User: The target is bacterial Stage V sporulation protein S: MEAMKLKVAAASNPKSVAGSIASNTREDKQVEIVVMGPQAVNQAMKAIAIAREYLKGDNVDIVCRPEFMHLELEGEQKSAMKIVIIPDSRAQ

The starting antibody Fv, numbered sequentially along each chain: VH: EVQLVQSGAEVKKPGESLKISCKGSGYTFKHYPIGWVRQMPGKGLEWMGIIYLKNSDTRYSPSFQGQVTISADKSITTAYLQWSSLKASDTAMYYCARFGEIPPQPYAHWGQGTLVTVSS VL: DIVMTQTPLSSPVTLGQPASISCRSSQSLVSNNGVTLLYWLQQRPGQPPRLLIYEVSNRLSGVPDRFSGSGAGTDFTLKISRVEAEDVGVYYCMQESDGVITFGGGTKVEIK

Backbone model:
Amino acid sequence: MEAMKLKVAAASNPKSVAGSIASNTREDKQVEIVVMGPQAVNQAMKAIAIAREYLKGDNVDIVCRPEFMHLELEGEQKSAMKIVIIPDSRAQ
Amino acid sequence: EVQLVQSGAEVKKPGESLKISCKGSGYTFKHYPIGWVRQMPGKGLEWMGIIYLKNSDTRYSPSFQGQVTISADKSITTAYLQWSSLKASDTAMYYCARFGEIPPQPYAHWGQGTLVTVSS
Amino acid sequence: DIVMTQTPLSSPVTLGQPASISCRSSQSLVSNNGVTLLYWLQQRPGQPPRLLIYEVSNRLSGVPDRFSGSGAGTDFTLKISRVEAEDVGVYYCMQESDGVITFGGGTKVEIK
Repeated sequence: MEAMKLKVAAASNPKSVAGSIASNTREDKQVEIVVMGPQAVNQAMKAIAIAREYLKGDNVDIVCRPEFMHLELEGEQKSAMKIVIIPDSRAQ
Repeated sequence: EVQLVQSGAEVKKPGESLKISCKGSGYTFKHYPIGWVRQMPGKGLEWMGIIYLKNSDTRYSPSFQGQVTISADKSITTAYLQWSSLKASDTAMYYCARFGEIPPQPYAHWGQGTLVTVSS
Repeated sequence: DIVMTQTPLSSPVTLGQPASISCRSSQSLVSNNGVTLLYWLQQRPGQPPRLLIYEVSNRLSGVPDRFSGSGAGTDFTLKISRVEAEDVGVYYCMQESDGVITFGGGTKVEIK
């Protein structure tokens, strides 16, 4: 399955991002979140928490794994965080 | 188009078994849980239980635990509600319903209903 | 277990006049994340139920804007700003928690 990459910014709406996380998880698509900076990380973590609520009705839980990654922006390499979303089947 | 088509009306006697069906189409069947709802004549809606089609896990309302069996056959995209021994008090309309989109819209899609009449 | 209590049981309304339906839950429906899984269903005579409103106030596609939902915590309201003949039926509030569903007892809207 090809991974769905979601860019999350400081101004992103956590509920909207949560909807994308949950919908793709329901459809068995891997989700990877890309964030830069502490406010974007905050919005992503809120979105992950909300997505867990959205997925309770599906009897599915998720966990996440943060990883460093690099992006090239305007000829410069910048550090970012990739947050990999992992379905947790133990939520039976 | 998402559709849930239920089996036809049933007339049964107390003590008989019964299995009614709910066939889903227009979507990937295993991705969406299906619930069952009872409506006794002239009464409100009662949640009976749900089946999670990815792994076939079931969950029942306490009022219906042990009274019915919810199951599915994913190869024909069909969910079932089953009684081993019907009672007159089982006379009701029975609906299947599917979870809708996210943000959660539980039971955004409903079958047409199956009328079950149990009388001696 | 969560109990959902609806009032009134019956709401006879003159065509074109508003209707207001209350639903009270026995405990708060608000999660720590601010998600409130409170829903409204419509059941027209002889038809299966139809989902109208999700998450307190969001109309599903095709639901006329004369329907509005509001509320917080334990107290919720469905309003029909101008009742039309097609709005006759029974309205149910519904909550969802971990896949478990609870319905209110229903409110019959009818034309007098």

Expert: All structures and binding effects here come from computational prediction, not laboratory measurement.

User: What does light-chain Val30Ser do in CDR-L1?

Expert: It outperforms the starting design in silico and becomes the template for further mutations. Neither side chain keeps contact with the target, but nearby light-chain residues gain contacts: Asn33 hydrogen-bonds to target Glu53, Val35 packs against that glutamate, and the Gly34 backbone bonds to target Lys15. The small, polar serine may let the loop settle differently.

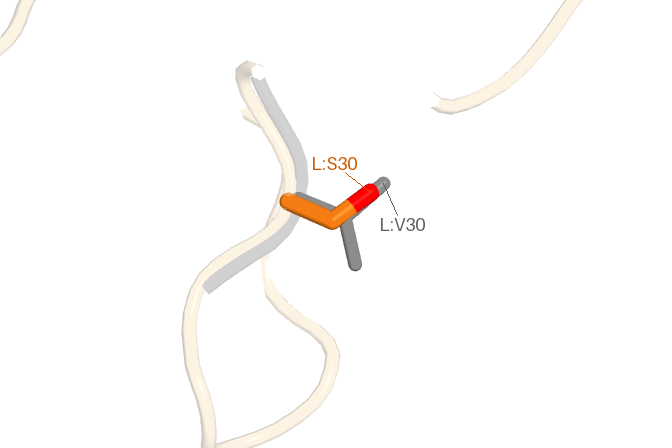
Light-chain Val30Ser, old side chain gray and new orange, with no target residue (blue in other close-ups) near enough to draw. The close-ups each come from a single predicted structure, whose polar contacts are dashed; only those that persist from model to model count as bonds in the text.

User: What about heavy-chain Lys54Asn with light-chain Glu96Val and Asp98Gln?

Expert: This variant scores below the template. Heavy-chain position 54 loses its salt bridge to target Asp28 and its hydrogen bond to the target's Arg26 backbone. In CDR-L3, the bond to target Gly57 and the salt bridge to target Lys56 also go. Removing paired charges plausibly explains the decline.

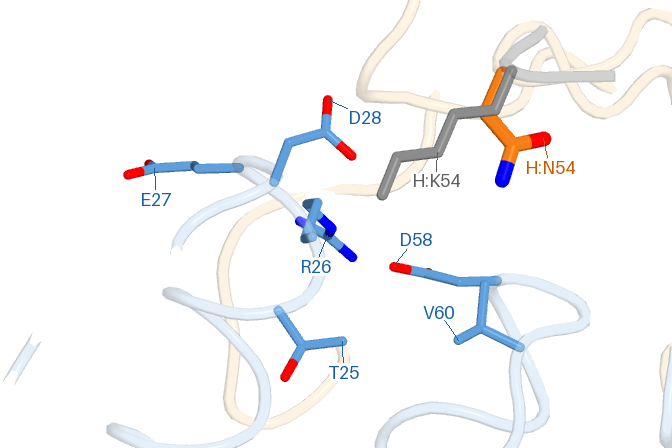
Heavy-chain Lys54Asn near target Arg26, Asp28 and Asp58.

User: And heavy-chain Ile102Asp with light-chain Asn33Arg and Gly99Tyr?

Expert: It is far less likely to bind, by the model. In the template, heavy-chain Ile102 lies against target Gly19, Ala22, Ser23, Arg26 and Tyr54, and light-chain Asn33 bonds to target Ala49 and Glu53. New charges may suit these helical surfaces poorly, but no reliable complex emerges to show it.

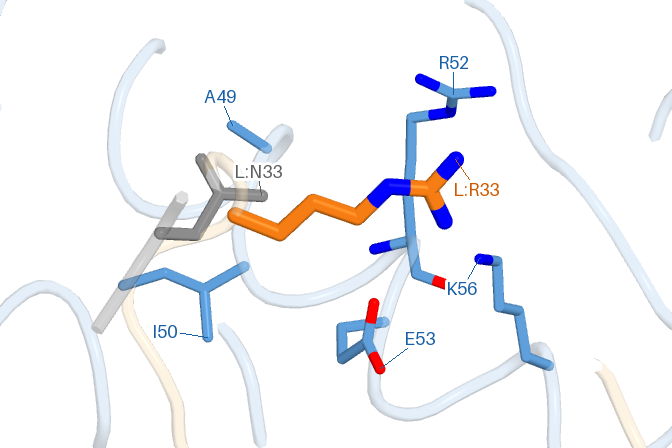
Light-chain Asn33Arg beside target Ala49, Ile50 and Glu53.

User: How do heavy-chain Tyr52Asn, Ile102His and Pro104Tyr fare?

Expert: Together they are computed to be unfavorable. On the heavy chain, Asn52 trades aromatic packing for a bond to the target's Asp58 backbone, and His102 only grazes target Arg26. Heavy-chain Tyr104 still meets target Tyr54 and bonds to the target's Lys15 backbone, but light-chain Val35 leaves target Glu53. The new hydrogen bonds apparently fail to compensate.

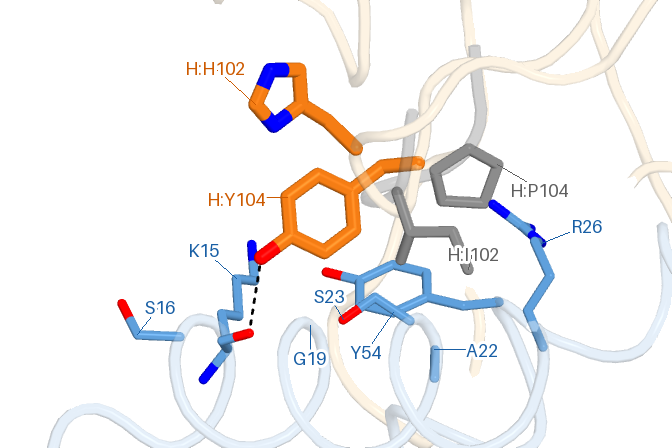
Heavy-chain Ile102His and Pro104Tyr with target Lys15, Arg26 and Tyr54.

User: What about light-chain Asp98Tyr alone?

Expert: It scores about level with the template, which stays. Tyrosine replaces the salt bridge to target Lys56 with a hydrogen bond and packing, while light-chain Glu96 loses its bond to target Gly57. A negative charge seems optional here.

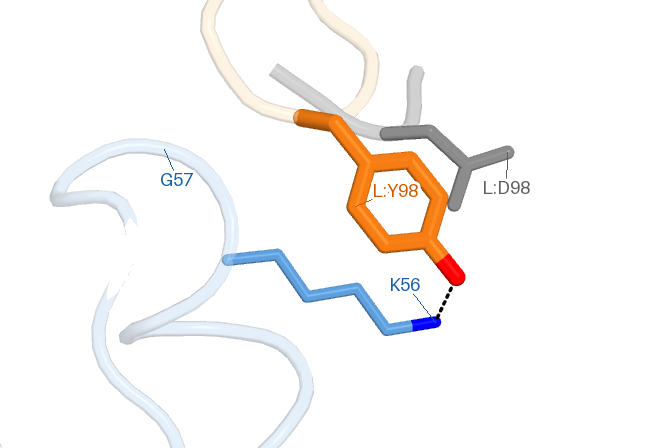
Light-chain Asp98Tyr beside target Lys56 and Gly57.

User: And light-chain Ser31Tyr?

Expert: It underperforms in silico. Either residue only brushes target Glu53. Contacts form elsewhere, but heavy-chain Phe99 and Pro104 lose their packing on target Gly57 and Tyr54, as does light-chain Asn33 on target Ala49. The bulky ring may shift the overall fit.

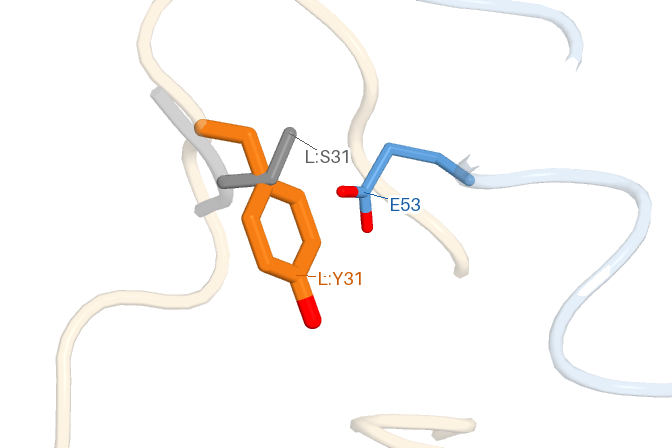
Light-chain Ser31Tyr near target Glu53.

User: What happens with heavy-chain Lys30Asp plus light-chain Ser31Val and Val35Leu?

Expert: The combination scores below the template. Heavy-chain position 30 loses a faint contact with target Asp28, which an aspartate might repel. Both light-chain replacements keep their predecessors' contacts, but neighboring Asn33 loses its hydrogen bond to target Glu53. No single cause is isolated.

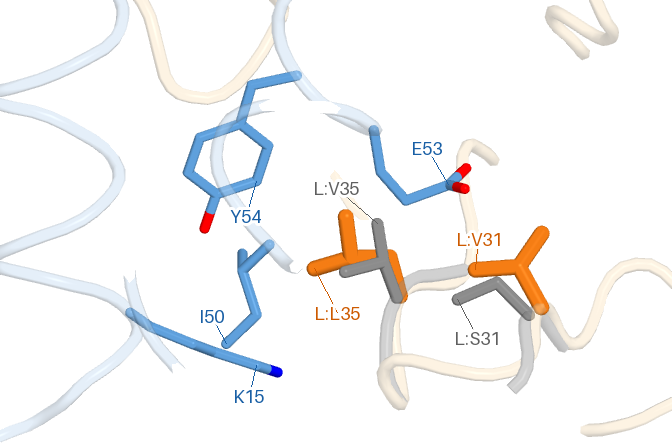
Light-chain Val35Leu and Ser31Val with target Glu53 and Tyr54.

User: How about heavy-chain Tyr52Asn and Pro104Tyr with light-chain Glu55Ile?

Expert: The model finds this variant much less likely to bind and cannot place it reliably. The replaced heavy-chain residues pack against target Asp58, Asn59 and Tyr54, while light-chain Glu55 pairs with target Lys15. Isoleucine cannot form that salt bridge, which may contribute.

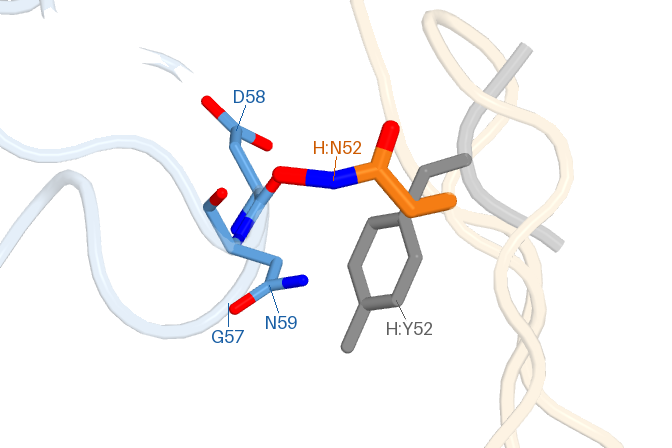
Heavy-chain Tyr52Asn near target Gly57, Asp58 and Asn59.

User: What does heavy-chain Ile102Leu do in CDR-H3?

Expert: It is computed to be roughly neutral and is not kept. Leucine still packs against target Ala22, Ser23 and Arg26 but no longer against Gly19 or Tyr54, suggesting that isoleucine's exact shape is unnecessary.

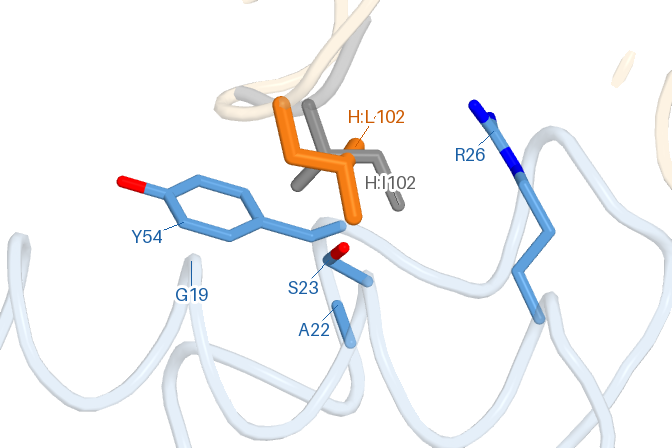
Heavy-chain Ile102Leu with target Ala22, Ser23 and Arg26.

User: And heavy-chain Lys54Thr in CDR-H2?

Expert: This mutation underperforms in silico. Short, neutral threonine keeps neither the salt bridge to target Asp28 nor the bond to the target's Arg26 backbone. As a lone change, it suggests that lysine's reach and charge matter.

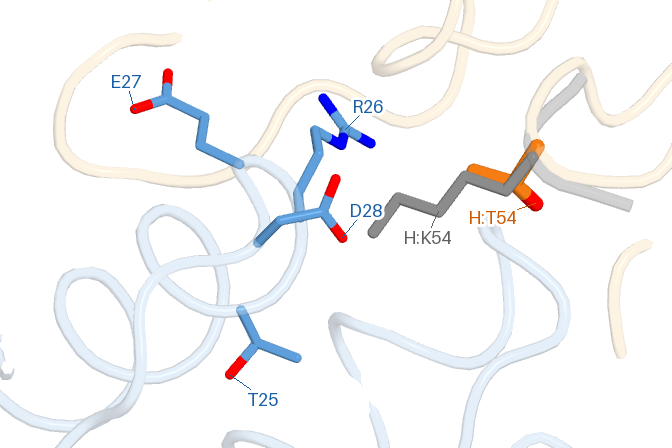
Heavy-chain Lys54Thr near target Arg26 and Asp28.

User: What about heavy-chain Pro33Asn, Tyr52His and Ile102Tyr?

Expert: Binding is less likely, by the model. Each new residue makes hydrogen bonds: asparagine to target Asp58, histidine to the target's Gly57 backbone, and tyrosine, which retains isoleucine's packing, to target Arg26 and Asp58. However, heavy-chain His31 and Pro104 and light-chain Gly34 lose contacts with target Asp28, Tyr54 and Lys15, respectively, perhaps outweighing those gains.

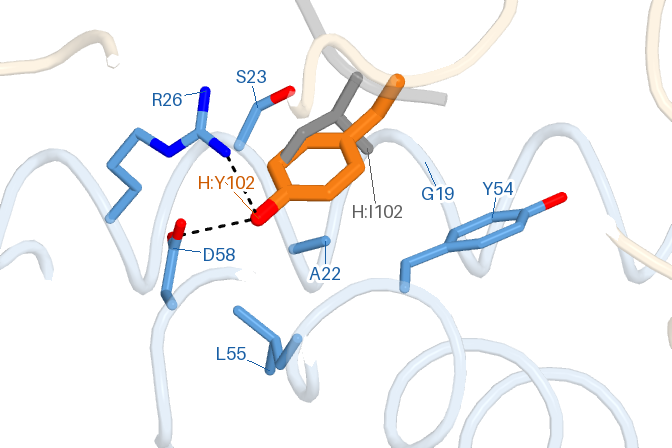
Heavy-chain Ile102Tyr among target Arg26, Tyr54 and Asp58.

User: And heavy-chain Tyr52Asn and Ile102Gln with light-chain Asn33Gly?

Expert: It roughly ties in silico, so the template stands. Heavy-chain Gln102 gives up isoleucine's packing, and light-chain Gly33 loses the bonds to target Ala49 and Glu53. New hydrogen bonds from heavy-chain Asn52, Tyr32 and Arg59 to target Asp58, Glu27 and Asn59 may offset this.

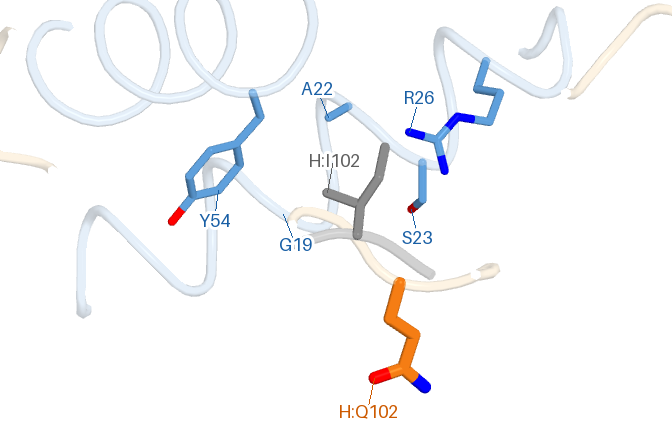
Heavy-chain Ile102Gln with target Ala22, Arg26 and Tyr54.

User: How do heavy-chain His31Ile, Tyr32Leu and Lys54Ser compare?

Expert: They score far below the template, with no trustworthy binding arrangement. The original residues together hold target Arg26, Glu27 and Asp28, where a helix runs into a loop. Aliphatic side chains and a short serine probably match this charged patch poorly.

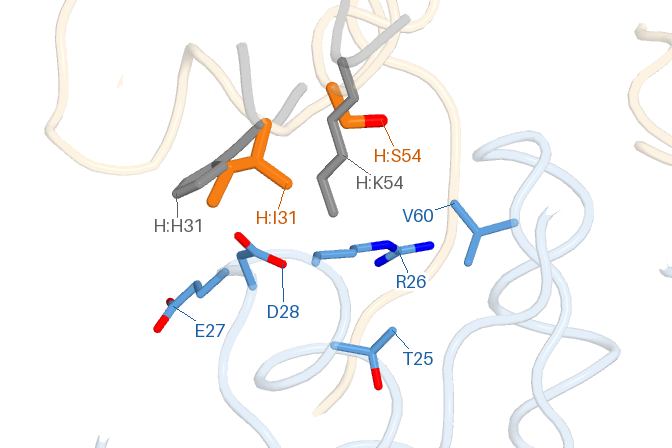
Heavy-chain His31Ile and Lys54Ser beside target Arg26, Glu27 and Asp28.

User: What about heavy-chain Ile50Gln with light-chain Val35Arg and Gly99Glu?

Expert: The computed effect is unfavorable. Heavy-chain position 50 and light-chain position 99 have little target contact before or after. Light-chain Arg35 still packs against target Tyr54 and bonds to the target's Glu53 backbone, but its neighbors Asn33 and Gly34 release target Ala49 and Lys15. The long arginine may displace CDR-L1.

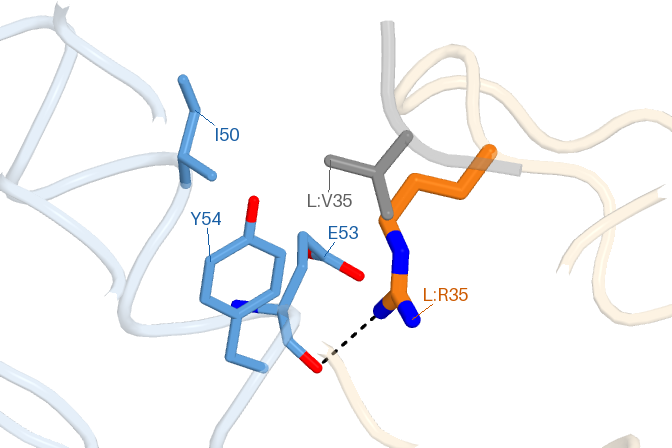
Light-chain Val35Arg near target Ile50, Glu53 and Tyr54.

User: And heavy-chain Asp57Lys, Phe99Leu and Ile102Lys?

Expert: This variant far outperforms the template in silico and replaces it. On the heavy chain, position 57 goes from grazing target Asn59 to bonding with the target's Gln92 backbone, and position 99 moves its packing from target Gly57 to Arg26. Heavy-chain Lys102 makes no lasting contact, but adjacent Pro103 takes over target Ala22 and Ser23. Heavy-chain Tyr32 gains a bond to target Glu27, while light-chain Asn33 loses one to target Ala49. CDR-H3 may be seated better, though no mutation can be credited alone.

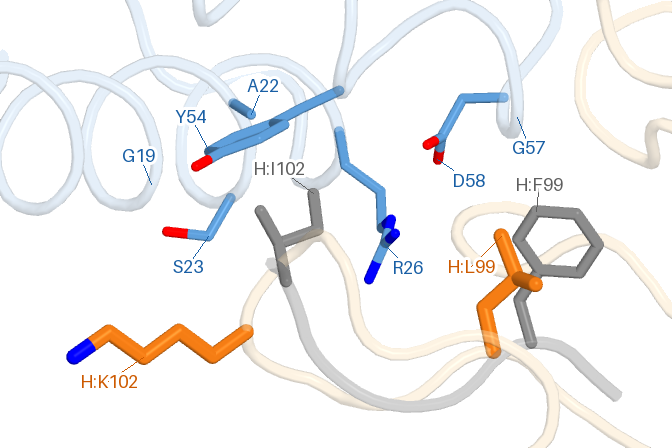
Heavy-chain Ile102Lys and Phe99Leu with target Ala22, Ser23, Arg26 and Gly57.

User: Which design is best overall, and what does this target want?

Expert: The best carries light-chain Val30Ser and heavy-chain Asp57Lys, Phe99Leu and Ile102Lys. It scores far above the start, with a confidently predicted interface.

Its sequence: VH: EVQLVQSGAEVKKPGESLKISCKGSGYTFKHYPIGWVRQMPGKGLEWMGIIYLKNSKTRYSPSFQGQVTISADKSITTAYLQWSSLKASDTAMYYCARLGEKPPQPYAHWGQGTLVTVSS VL: DIVMTQTPLSSPVTLGQPASISCRSSQSLSSNNGVTLLYWLQQRPGQPPRLLIYEVSNRLSGVPDRFSGSGAGTDFTLKISRVEAEDVGVYYCMQESDGVITFGGGTKVEIK

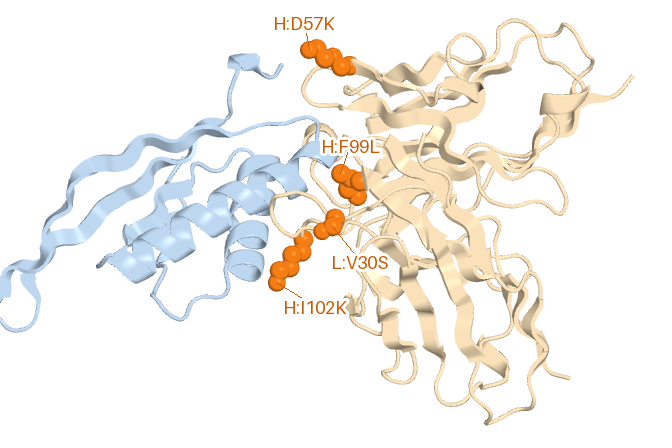
The final complex, target pale blue and antibody pale orange, with mutated side chains as orange spheres.

The predictions favor a long, positive side chain at heavy-chain position 54 facing target Asp28, with polar rings at heavy-chain 31 and 32 along target Arg26 to Asp28. Nonpolar heavy-chain Leu99, Pro103 and Pro104 cover the target's helices around Arg26 and Tyr54. Heavy-chain lysines 57 and 102 are favored as a set with Leu99, and position 102 need not touch the target.

On the light chain, they favor small serines at 30 and 31, a compact hydrophobic residue at 35 against target Glu53 and Tyr54, an acid at 55 for target Lys15, and aspartate or tyrosine at 98 for target Lys56. They disfavor short, neutral replacements for heavy-chain Lys54, bulk at light-chain 31 and, judging only from combined mutations, tyrosine at heavy-chain 104.